Nanobody variants against a DUF1836 domain-containing protein

The target was a DUF1836 domain-containing protein from Atopobiaceae: MRHDGGDDMGEKGQRDGGSRPLEAVSAELRARMASLHIMRIAEMPRIELYLDQVLSIVGDELSFMALPGEDLLTGSMVNNYVKQHLVPAPERRRYTRRHVATLIYVCAFKRVFSISEVKSLYDACVSRGVDVAGTYDELARVLERTVAGRFSGDGSLVRPMPLVSLLDASGAEVAPDLAELMSAGVEAVADKVFVEQTLALG

The starting nanobody, numbered sequentially along its chain: EVQLVESGGGLVQPGGSLRLSCTASGMISDRPNMGWYRQAPGNQRELAATILSSGLPLYADSVKGRFTISRDKNTVYLQMNSLKPEDTAVYYCHLDEAITDTYEVEYWGQGTQVTVSS

Modelled complex:
């Protein structure tokens, strides 16, 4: 009678490691984050949008950070942000590319920061002459690269991390102190996404 | 230069169906938005449906639930079900792409007539 589990170390190893160690990021998750793209302003629809279309666009764009079954943006949340003057009020229930861009920023940063912190940073940027549209494209680029780098698992932390440039209407850099805060915020968001997605999907 | 060739229009009774197709040829970026706008006589051109480069479809409220947009590479399709007389219009294929962060280009087909009448 052979009960030789010793010869069959795979069975015992399989039982001990019934689930993979949490430190391992799956190849699928790594590949998905490496191909992450966040739409720039010029890629957004040219038309004015209804609220449900805005929710669909923002939800789709930020799906990489959503947990299973989670809605990162709801209609009531948009209405609340308008009431708090974080997002401009729509005209005749129509939303623009600027609304979409601002909501992407708000939803991403709210993952880590309070709405009052998100609003304070946004308001400080505006008061310094930051152009929201041009800066949004920089934020999108930095966020997608920072997230991809966080999931690479190979030396990305030793490479220069991309930094957010805050731009005025002419495209010139302004407010380097706020740019440093914005860049730190993007890193915090990327780290939060890394932890949450690795635990949920890894 | 991009060229858009539409097909599939015609005359149909209320409640009927039509399927439009539009094929884009030429040098196209890797992130175009493609879709359909429509213009009824005396009205301005309005969105019917578009599919974003991400694959996300967007619909006008007036067609939501009845029209389905899809894309296979450089061809976009509009399946129009439960057609109403109000859907009577010239349907124009539209392609929109960002060449750079600040330079956008759009292209239009010549249009195909859809007529819904009993």
């Amino acid at each position: 009678m052979r009960h030789d589990g010793g010869d069959d170390m795979g069975e015992k190893g399989q039982r001990d490691g019934g689930s993979r160690p949490l430190e391992a990021v799956s190849a699928e998750l790594r590949a998905r984050m490496a191909s992450l793209h966040i739409m720039r302003i010029a890629e957004m629809p040219r038309i004015e949008l209804y609220l449900d279309q805005v929710l669909s666009i923002v939800g789709d764009e930020l799906s990489f950070m959503a947990l299973p079954g989670e809605d990162l943006l709801t209609g009531s949340m948009v209405n609340n942000y308008v009431k708090q003057h974080l997002v401009p009020a729509p005209e005749r229930r129509r939303y623009t590319r600027r609304h979409v861009a601002t909501l992407i920023y708000v939803c991403a940063f709210k993952r880590v920061f309070s709405i009052s912190e998100v609003k304070s940073l946004y308001d400080a940027c505006v008061s310094r002459g930051v152009d929201v549209a041009g800066t949004y494209d920089e934020l999108a680029r930095v966020l997608e690269r920072t997230v991809a780098g966080r999931f690479s698992g190979d030396g990305s932390l030793v490479r220069p991390m991309p930094l957010v440039s805050l731009l005025d209407a002419s495209g010139a850099e302004v407010a380097p102190d706020l740019a440093e805060l914005m860049s730190a915020g993007v890193e915090a968001v990327a780290d939060k996404v890394f932890v949450e997605q690795t635990l949920a999907l890894g | 230069e991009v060229q858009l060739v539409e097909s599939g229009g015609g005359l149909v009774q209320p409640g009927g169906s039509l399927r439009l197709s539009c094929t884009a040829s030429g040098m196209i970026s890797d992130r175009p938005n493609m879709g359909w706008y429509r213009q009824a006589p005396g009205n301005q051109r309005e969105l019917a449906a578009t599919i974003l480069s991400s694959g996300l479809p967007l619909y006008a409220d007036s067609v939501k639930g009845r029209f389905t947009i899809s894309r296979d590479k450089n061809t976009v399709y509009l399946q129009m079900n439960s057609l109403k007389p109000e859907d009577t219009a010239v349907y124009y294929c539209h392609l929109d792409e960002a060449i750079t962060d600040t330079y956008e280009v759009e292209y239009w087909g010549q249009g195909t007539q859809v007529t819904v009448s009993s």

All structures and binding outcomes here were predicted by a model, and none was measured.

Variant 1. We began with isoleucine in place of Leu52, a CDR2 residue that rested against the target's Pro45. Predicted binding by this variant surpassed that of the starting design, and it became the parent sequence. Ile52 also reached the target's Met39 and Ile57, so its branched shape may have suited this hydrophobic patch. Binder Ser53 gained a hydrogen bond to the backbone of target Glu43, while Ser54 lost one to target Asp60.

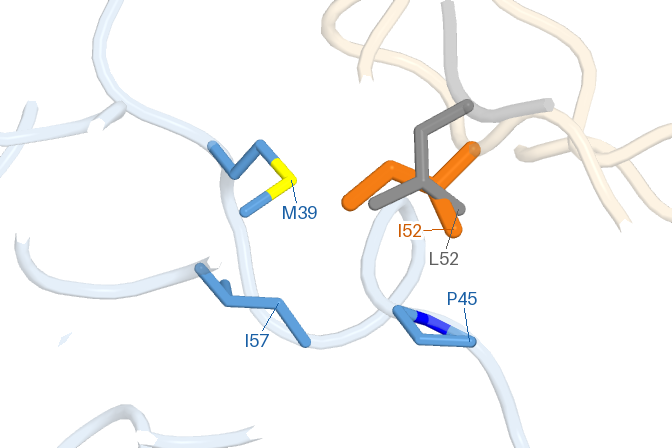
Isoleucine (orange) in place of Leu52 (gray), with target Met39, Pro45 and Ile57 (blue). These views use one predicted model apiece and draw its polar contacts as dashes; the description keeps to bonds found in a majority of the models.

Variant 2. Next came valine in place of Leu56, which lay in CDR2 against the target's Ser56, Ile57 and Asp60. Following this mutation, the binder was predicted to bind less tightly, so the parent stayed. Val56 lost Ile57, probably because it was too short to reach that hydrophobic neighbor.

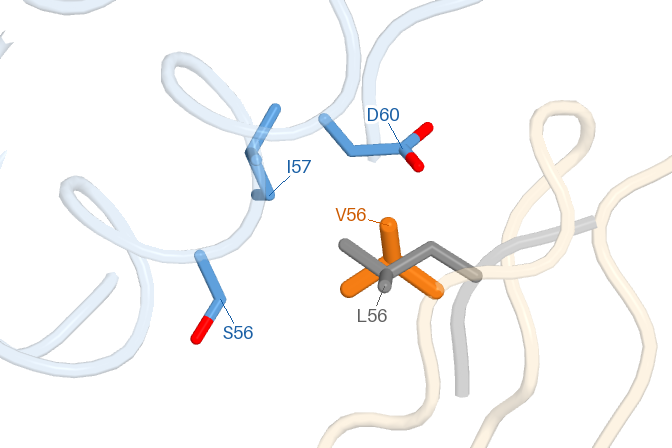
Valine in place of Leu56, with target Ser56, Ile57 and Asp60.

Variant 3. Tryptophan went in place of Asp96, a CDR3 residue touching the target's Arg46. Of the two, parent and variant, the better predicted binder was the parent, by far. The model found no reliable placement for the variant. A bulky, uncharged ring was plausibly a poor substitute for a small acid beside arginine.

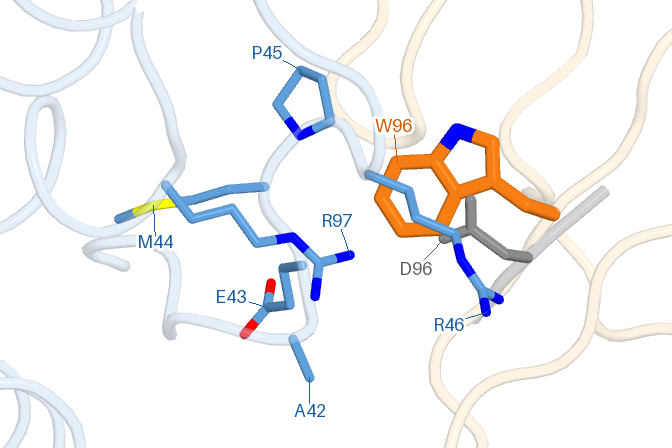
Tryptophan in place of Asp96, with target Ala42 through Arg46 and Arg97.

Variant 4. Here valine stood in place of Pro32, which sat in CDR1 without any consistent target contact. This mutation was expected to leave affinity about intact, and the parent was kept. Val32 had no consistent contact either. Its neighbor Arg31 traded the target's His37 for a salt bridge with Glu43, while binder Ser53 lost its hydrogen bond there, so gains and losses may have cancelled.

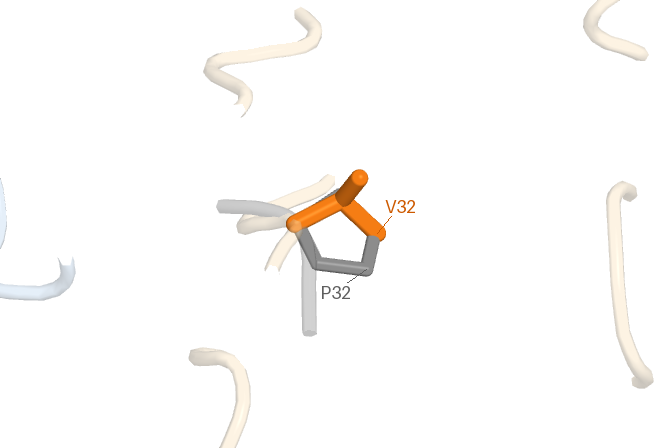
Valine in place of Pro32, with no target residue near enough to draw.

Variant 5. We then had valine in place of Ile52, which touched the target's Met39, Pro45 and Ile57. The predicted effect on binding was essentially nil, and isoleucine stayed. Val52 touched only Pro45, but binder Asn33 and Ser54 gained hydrogen bonds, to the target's Met44 backbone and Asp60. These may have compensated, or the wider reach of isoleucine may have mattered little.

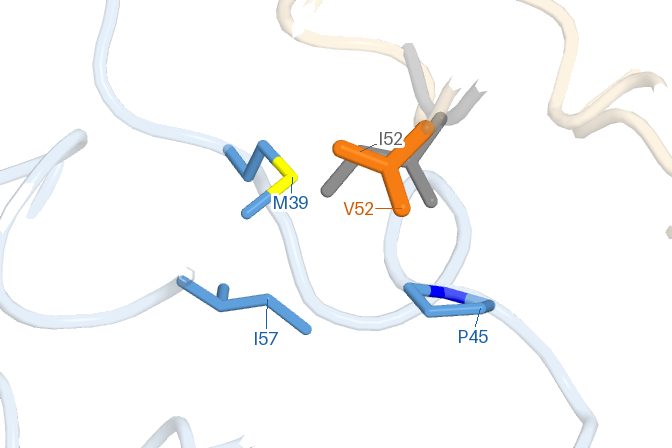
Valine in place of Ile52, with target Met39, Pro45 and Ile57.

Variant 6. Lysine went in place of Ser53, the CDR2 residue hydrogen bonded to the backbone of target Glu43. With lysine in the binder, predicted affinity fell sharply, and the mutation was dropped. Lys53 lay against the target's His37 and Glu43 but formed neither that hydrogen bond nor a salt bridge. Binder Arg31 lost His37, suggesting that the long side chain crowded its neighbor.

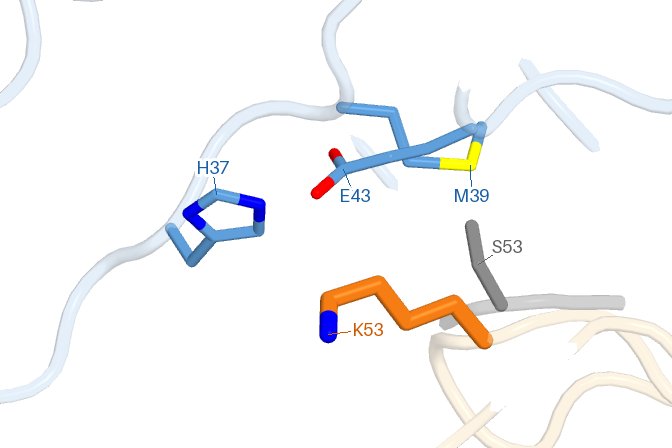
Lysine in place of Ser53, with target His37, Met39 and Glu43.

Variant 7. Next was tryptophan in place of Ser54, which only grazed the target's Met39, Asp60 and Glu61 from CDR2. Predicted binding by this variant trailed far behind that of the parent, which was retained. No dependable complex emerged. Light contact evidently did not guarantee room for a large ring at this acidic edge.

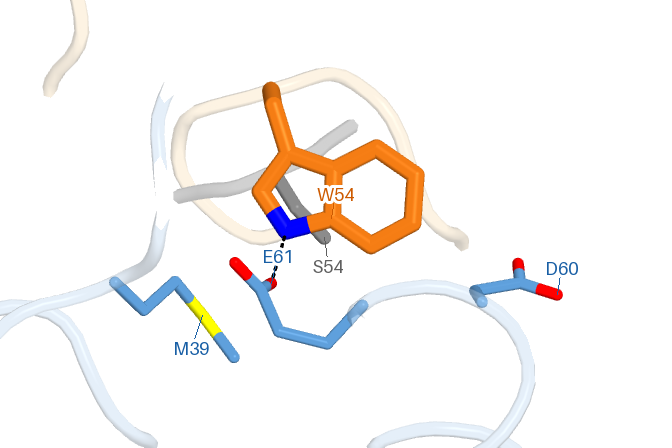
Tryptophan in place of Ser54, with target Met39, Asp60 and Glu61.

Variant 8. This variant carried leucine in place of Ile52, isoleucine in place of Leu58, leucine in place of Thr100 and glycine in place of Glu106. In CDR2, Ile52 had covered the hydrophobic patch and Leu58 had touched target Ile57; in CDR3, Thr100 had brushed target Ala42 and Glu106 had paired with target Arg46. Following these mutations, the binder was predicted to bind much less tightly, and they were discarded. Its position on the target was uncertain. Losing the salt bridge was a plausible cause, though no mutation could be singled out.

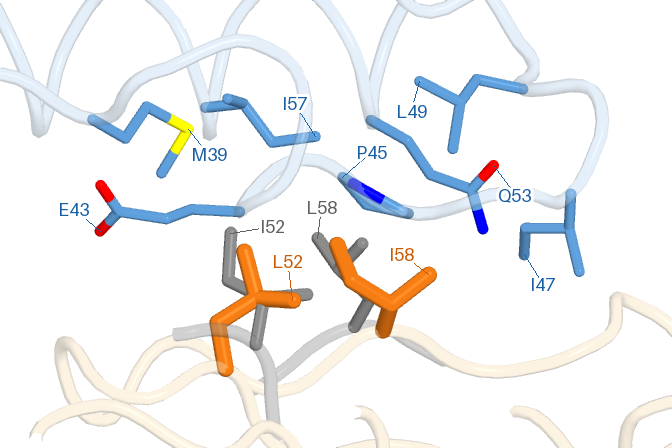
Leucine in place of Ile52 and isoleucine in place of Leu58, with target residues including Met39, Pro45 and Ile57.

Variant 9. We returned to CDR2 with phenylalanine in place of Leu56, the residue against target Ser56, Ile57 and Asp60. Of the two, the parent was by far the better predicted binder, and it stayed. The variant could not be placed reliably. Since valine had also done worse, this helix surface seemed to need leucine's reach without aromatic bulk.

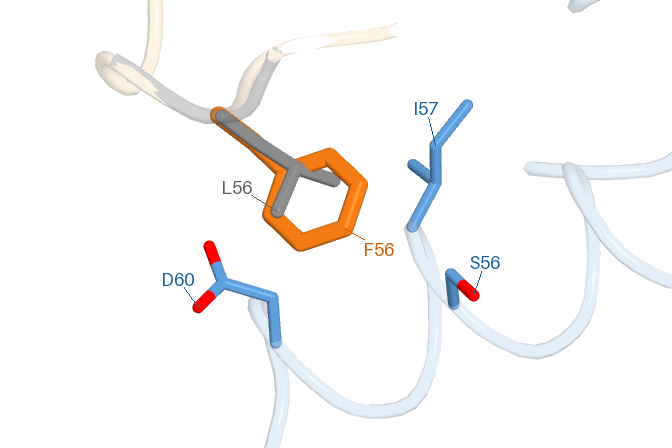
Phenylalanine in place of Leu56, with target Ser56, Ile57 and Asp60.

Variant 10. Now came leucine in place of both Arg31 and Ile52, valine in place of Leu58 and glutamate in place of Asp96. The old residues had touched, respectively, the target's His37, hydrophobic patch, Ile57 and Arg46. Together the mutations were expected to lower affinity greatly, so none was kept. No trustworthy arrangement was found. Shortening Leu58 may have loosened the packing, but the other changes could equally have been responsible.

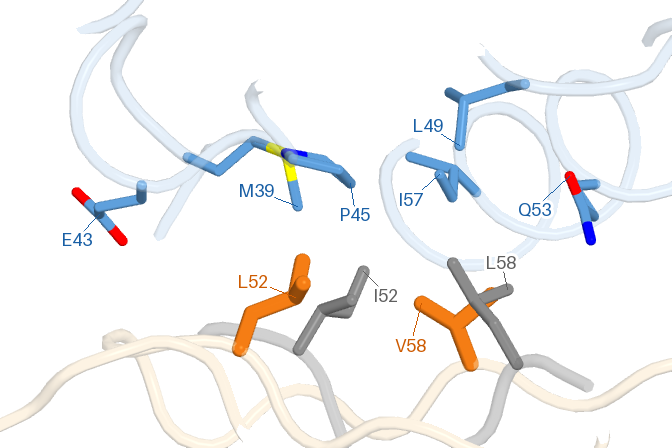
Leucine in place of Ile52 and valine in place of Leu58, with target residues including Pro45, Gln53 and Ile57.

Variant 11. This one combined lysine in place of Arg31, tryptophan in place of Ile52, asparagine in place of Ser54 and serine in place of Tyr59. On the target, Arg31 had touched His37, Ile52 the hydrophobic patch and Ser54, lightly, the acidic edge, while the backbone of Tyr59 had hydrogen bonded to Gln53. The predicted effect was strongly unfavorable, and the parent stood. The model settled on no clear complex. Tryptophan may have overfilled the patch, although it was never tested there alone.

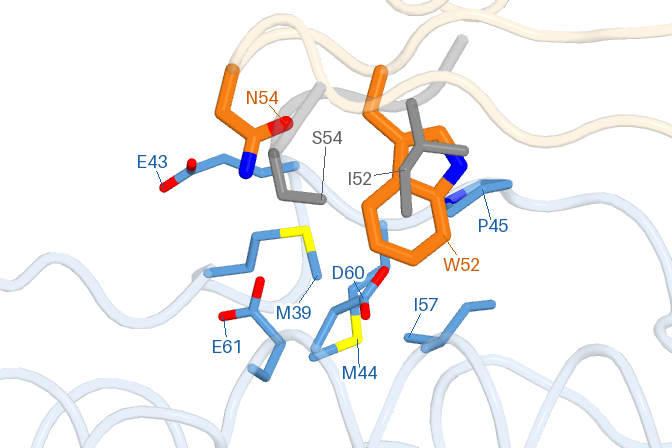
Tryptophan in place of Ile52 and asparagine in place of Ser54, with target residues including Met39, Pro45, Ile57 and Asp60.

Variant 12. We next had aspartate in place of Ser53, isoleucine in place of Leu58, and serine in place of both Ala98 and Asp101. Ser53 had bonded to target Glu43 and Leu58 had touched target Ile57; in CDR3, Ala98 had rested on target Ala42, and Asp101 had skimmed target Arg40, Ala42 and Asp137. With these in the binder, predicted affinity fell steeply, and they were set aside. Again the placement was unreliable. Repulsion between Asp53 and target Glu43 was one possible contributor.

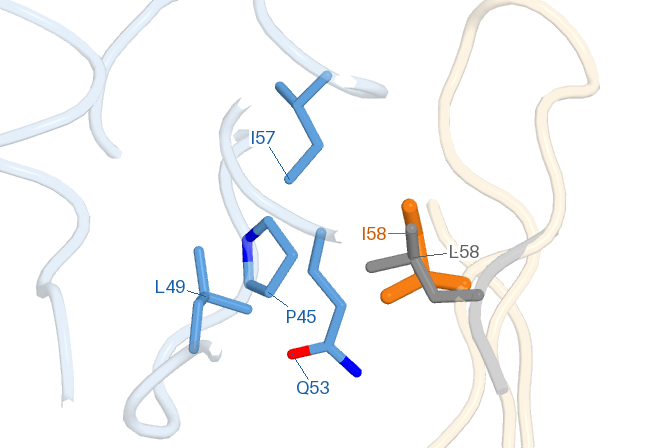
Isoleucine in place of Leu58, with target Pro45, Leu49, Gln53 and Ile57.

Variant 13. Leucine went in place of Ile52 on the hydrophobic patch, along with aspartate in place of Glu97, valine in place of Tyr103 and serine in place of Glu104 in CDR3. Glu97 and Tyr103 had lacked consistent contacts, whereas Glu104 had touched target Ala42 and formed salt bridges with target Arg46 and Arg97. Predicted binding by this variant surpassed that of the parent, which it replaced. Ser104 hydrogen bonded to target Arg46 through both backbone and side chain, Val103 brushed target Ala42, and Asp97 stayed clear. Leu52 touched only target Pro45, while binder Arg31 and Ser54 engaged target Glu43 and Asp60. Since leucine alone had been inferior to isoleucine, the gain probably came from CDR3, though no single mutation could be credited.

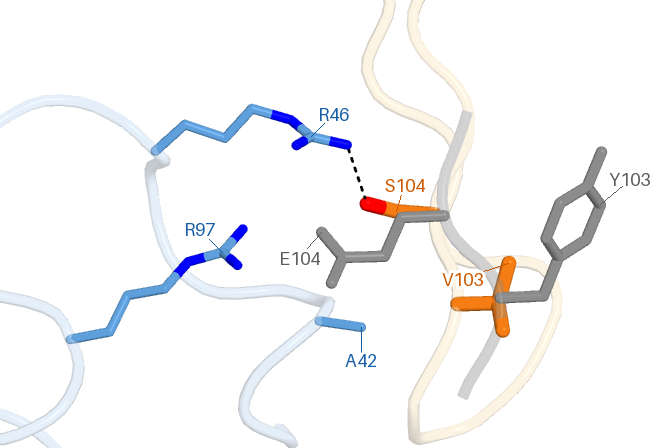
Serine in place of Glu104 and valine in place of Tyr103, with target Ala42, Arg46 and Arg97.

Variant 14. The new parent received alanine in place of Ser53, glycine in place of Ser54, serine in place of Thr102 and leucine in place of Ser104. Ser53 had grazed target Glu43, and Thr102 target Ala42 and Asp137; Ser54 and Ser104 had hydrogen bonded to target Asp60 and Arg46. Following these mutations, the binder was predicted to bind far less tightly, and the parent remained. No credible complex formed, perhaps because the bonding hydroxyls were removed together.

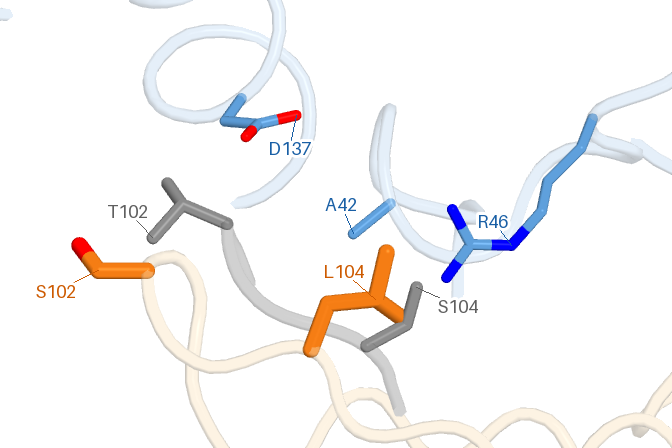
Leucine in place of Ser104 and serine in place of Thr102, with target Ala42, Arg46 and Asp137.

Variant 15. Valine in place of Pro32, still without consistent target contact, was tried on this parent too. Of the two, the better predicted binder was the variant, which became the parent sequence. Val32 gained no contact, and binder Arg31 lost target His37, so the contacts did not explain the result. Removing proline may have relaxed CDR1 in a way that helped only in this background, since the same mutation had earlier been neutral.

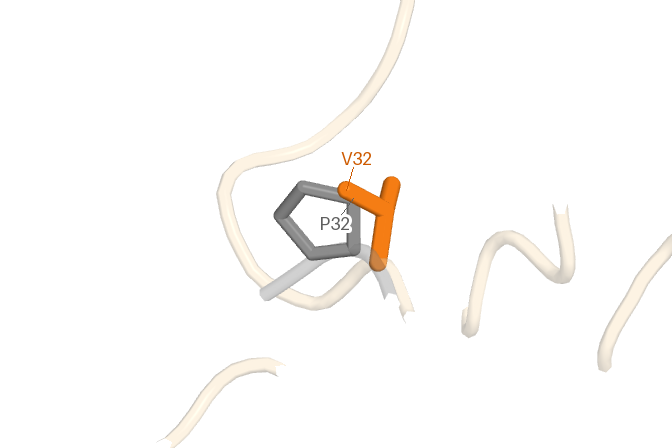
Valine in place of Pro32 on the later parent, with no target residue close enough to show.

Variant 16. Here we had methionine in place of Leu52, glutamate in place of Leu58, glutamine in place of Asp96 and aspartate in place of Glu106. The leucines had touched target Pro45 and Ile57, respectively, and both acids had formed salt bridges with target Arg46. The set was expected to lower affinity greatly, and it was not kept. Yet Met52 spanned the hydrophobic patch, Glu58 hydrogen bonded to target Ser56, Gln96 bonded to the target backbone at Ala42, Met44 and Arg46, and Asp106 kept the salt bridge. Placing a charge against target Ile57 and neutralizing position 96 may have outweighed those contacts.

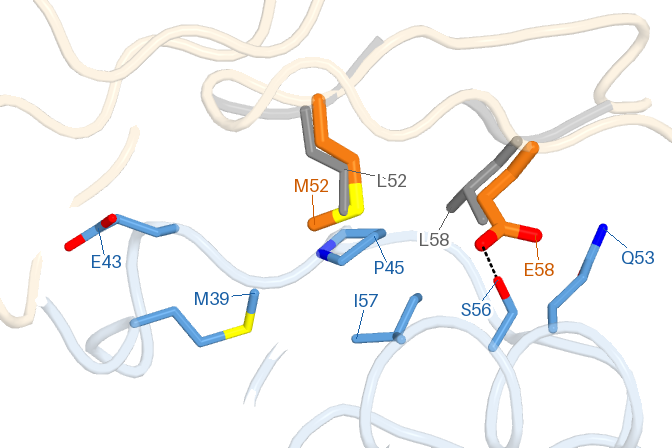
Glutamate in place of Leu58 and methionine in place of Leu52, with target residues including Pro45, Gln53, Ser56 and Ile57.

The best design overall was variant 15, predicted to bind far better than the starting nanobody. It differed from the start by Val32, Asp97, Val103 and Ser104: EVQLVESGGGLVQPGGSLRLSCTASGMISDRVNMGWYRQAPGNQRELAATILSSGLPLYADSVKGRFTISRDKNTVYLQMNSLKPEDTAVYYCHLDDAITDTVSVEYWGQGTQVTVSS

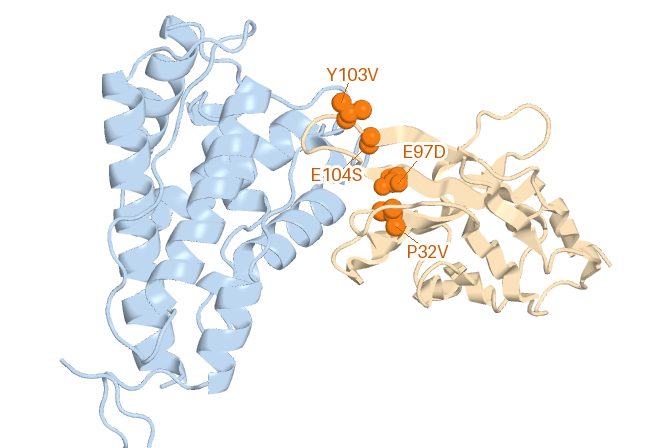
The final complex, with the target pale blue, the binder pale orange and the changed side chains as orange spheres.

So what did this target want? The predictions favored medium-sized aliphatic side chains at binder positions 52, 56 and 58, covering target Pro45 and Ile57, with leucine preferred at 56. Framework Tyr37 and Leu47 covered target Ile47. Around target Arg46, they favored acids at 96 and 106 and a small hydrogen bonding residue at 104, though the evidence for 104 and 106 came only from combined mutations. In the final model, binder Arg31, Lys64 and Asp101 also paired with target Glu43, Asp52 and Arg40, and Ser54 bonded to target Asp60.

The predictions argued against large aromatics at 54, 56 and 96, lysine at 53 and shortening Leu56. Every variant that altered Leu58 also fared badly, although always alongside other mutations. On the whole, they favored small side chains at 53 and 54, leucines against the target helix, and complementary charge around Arg46.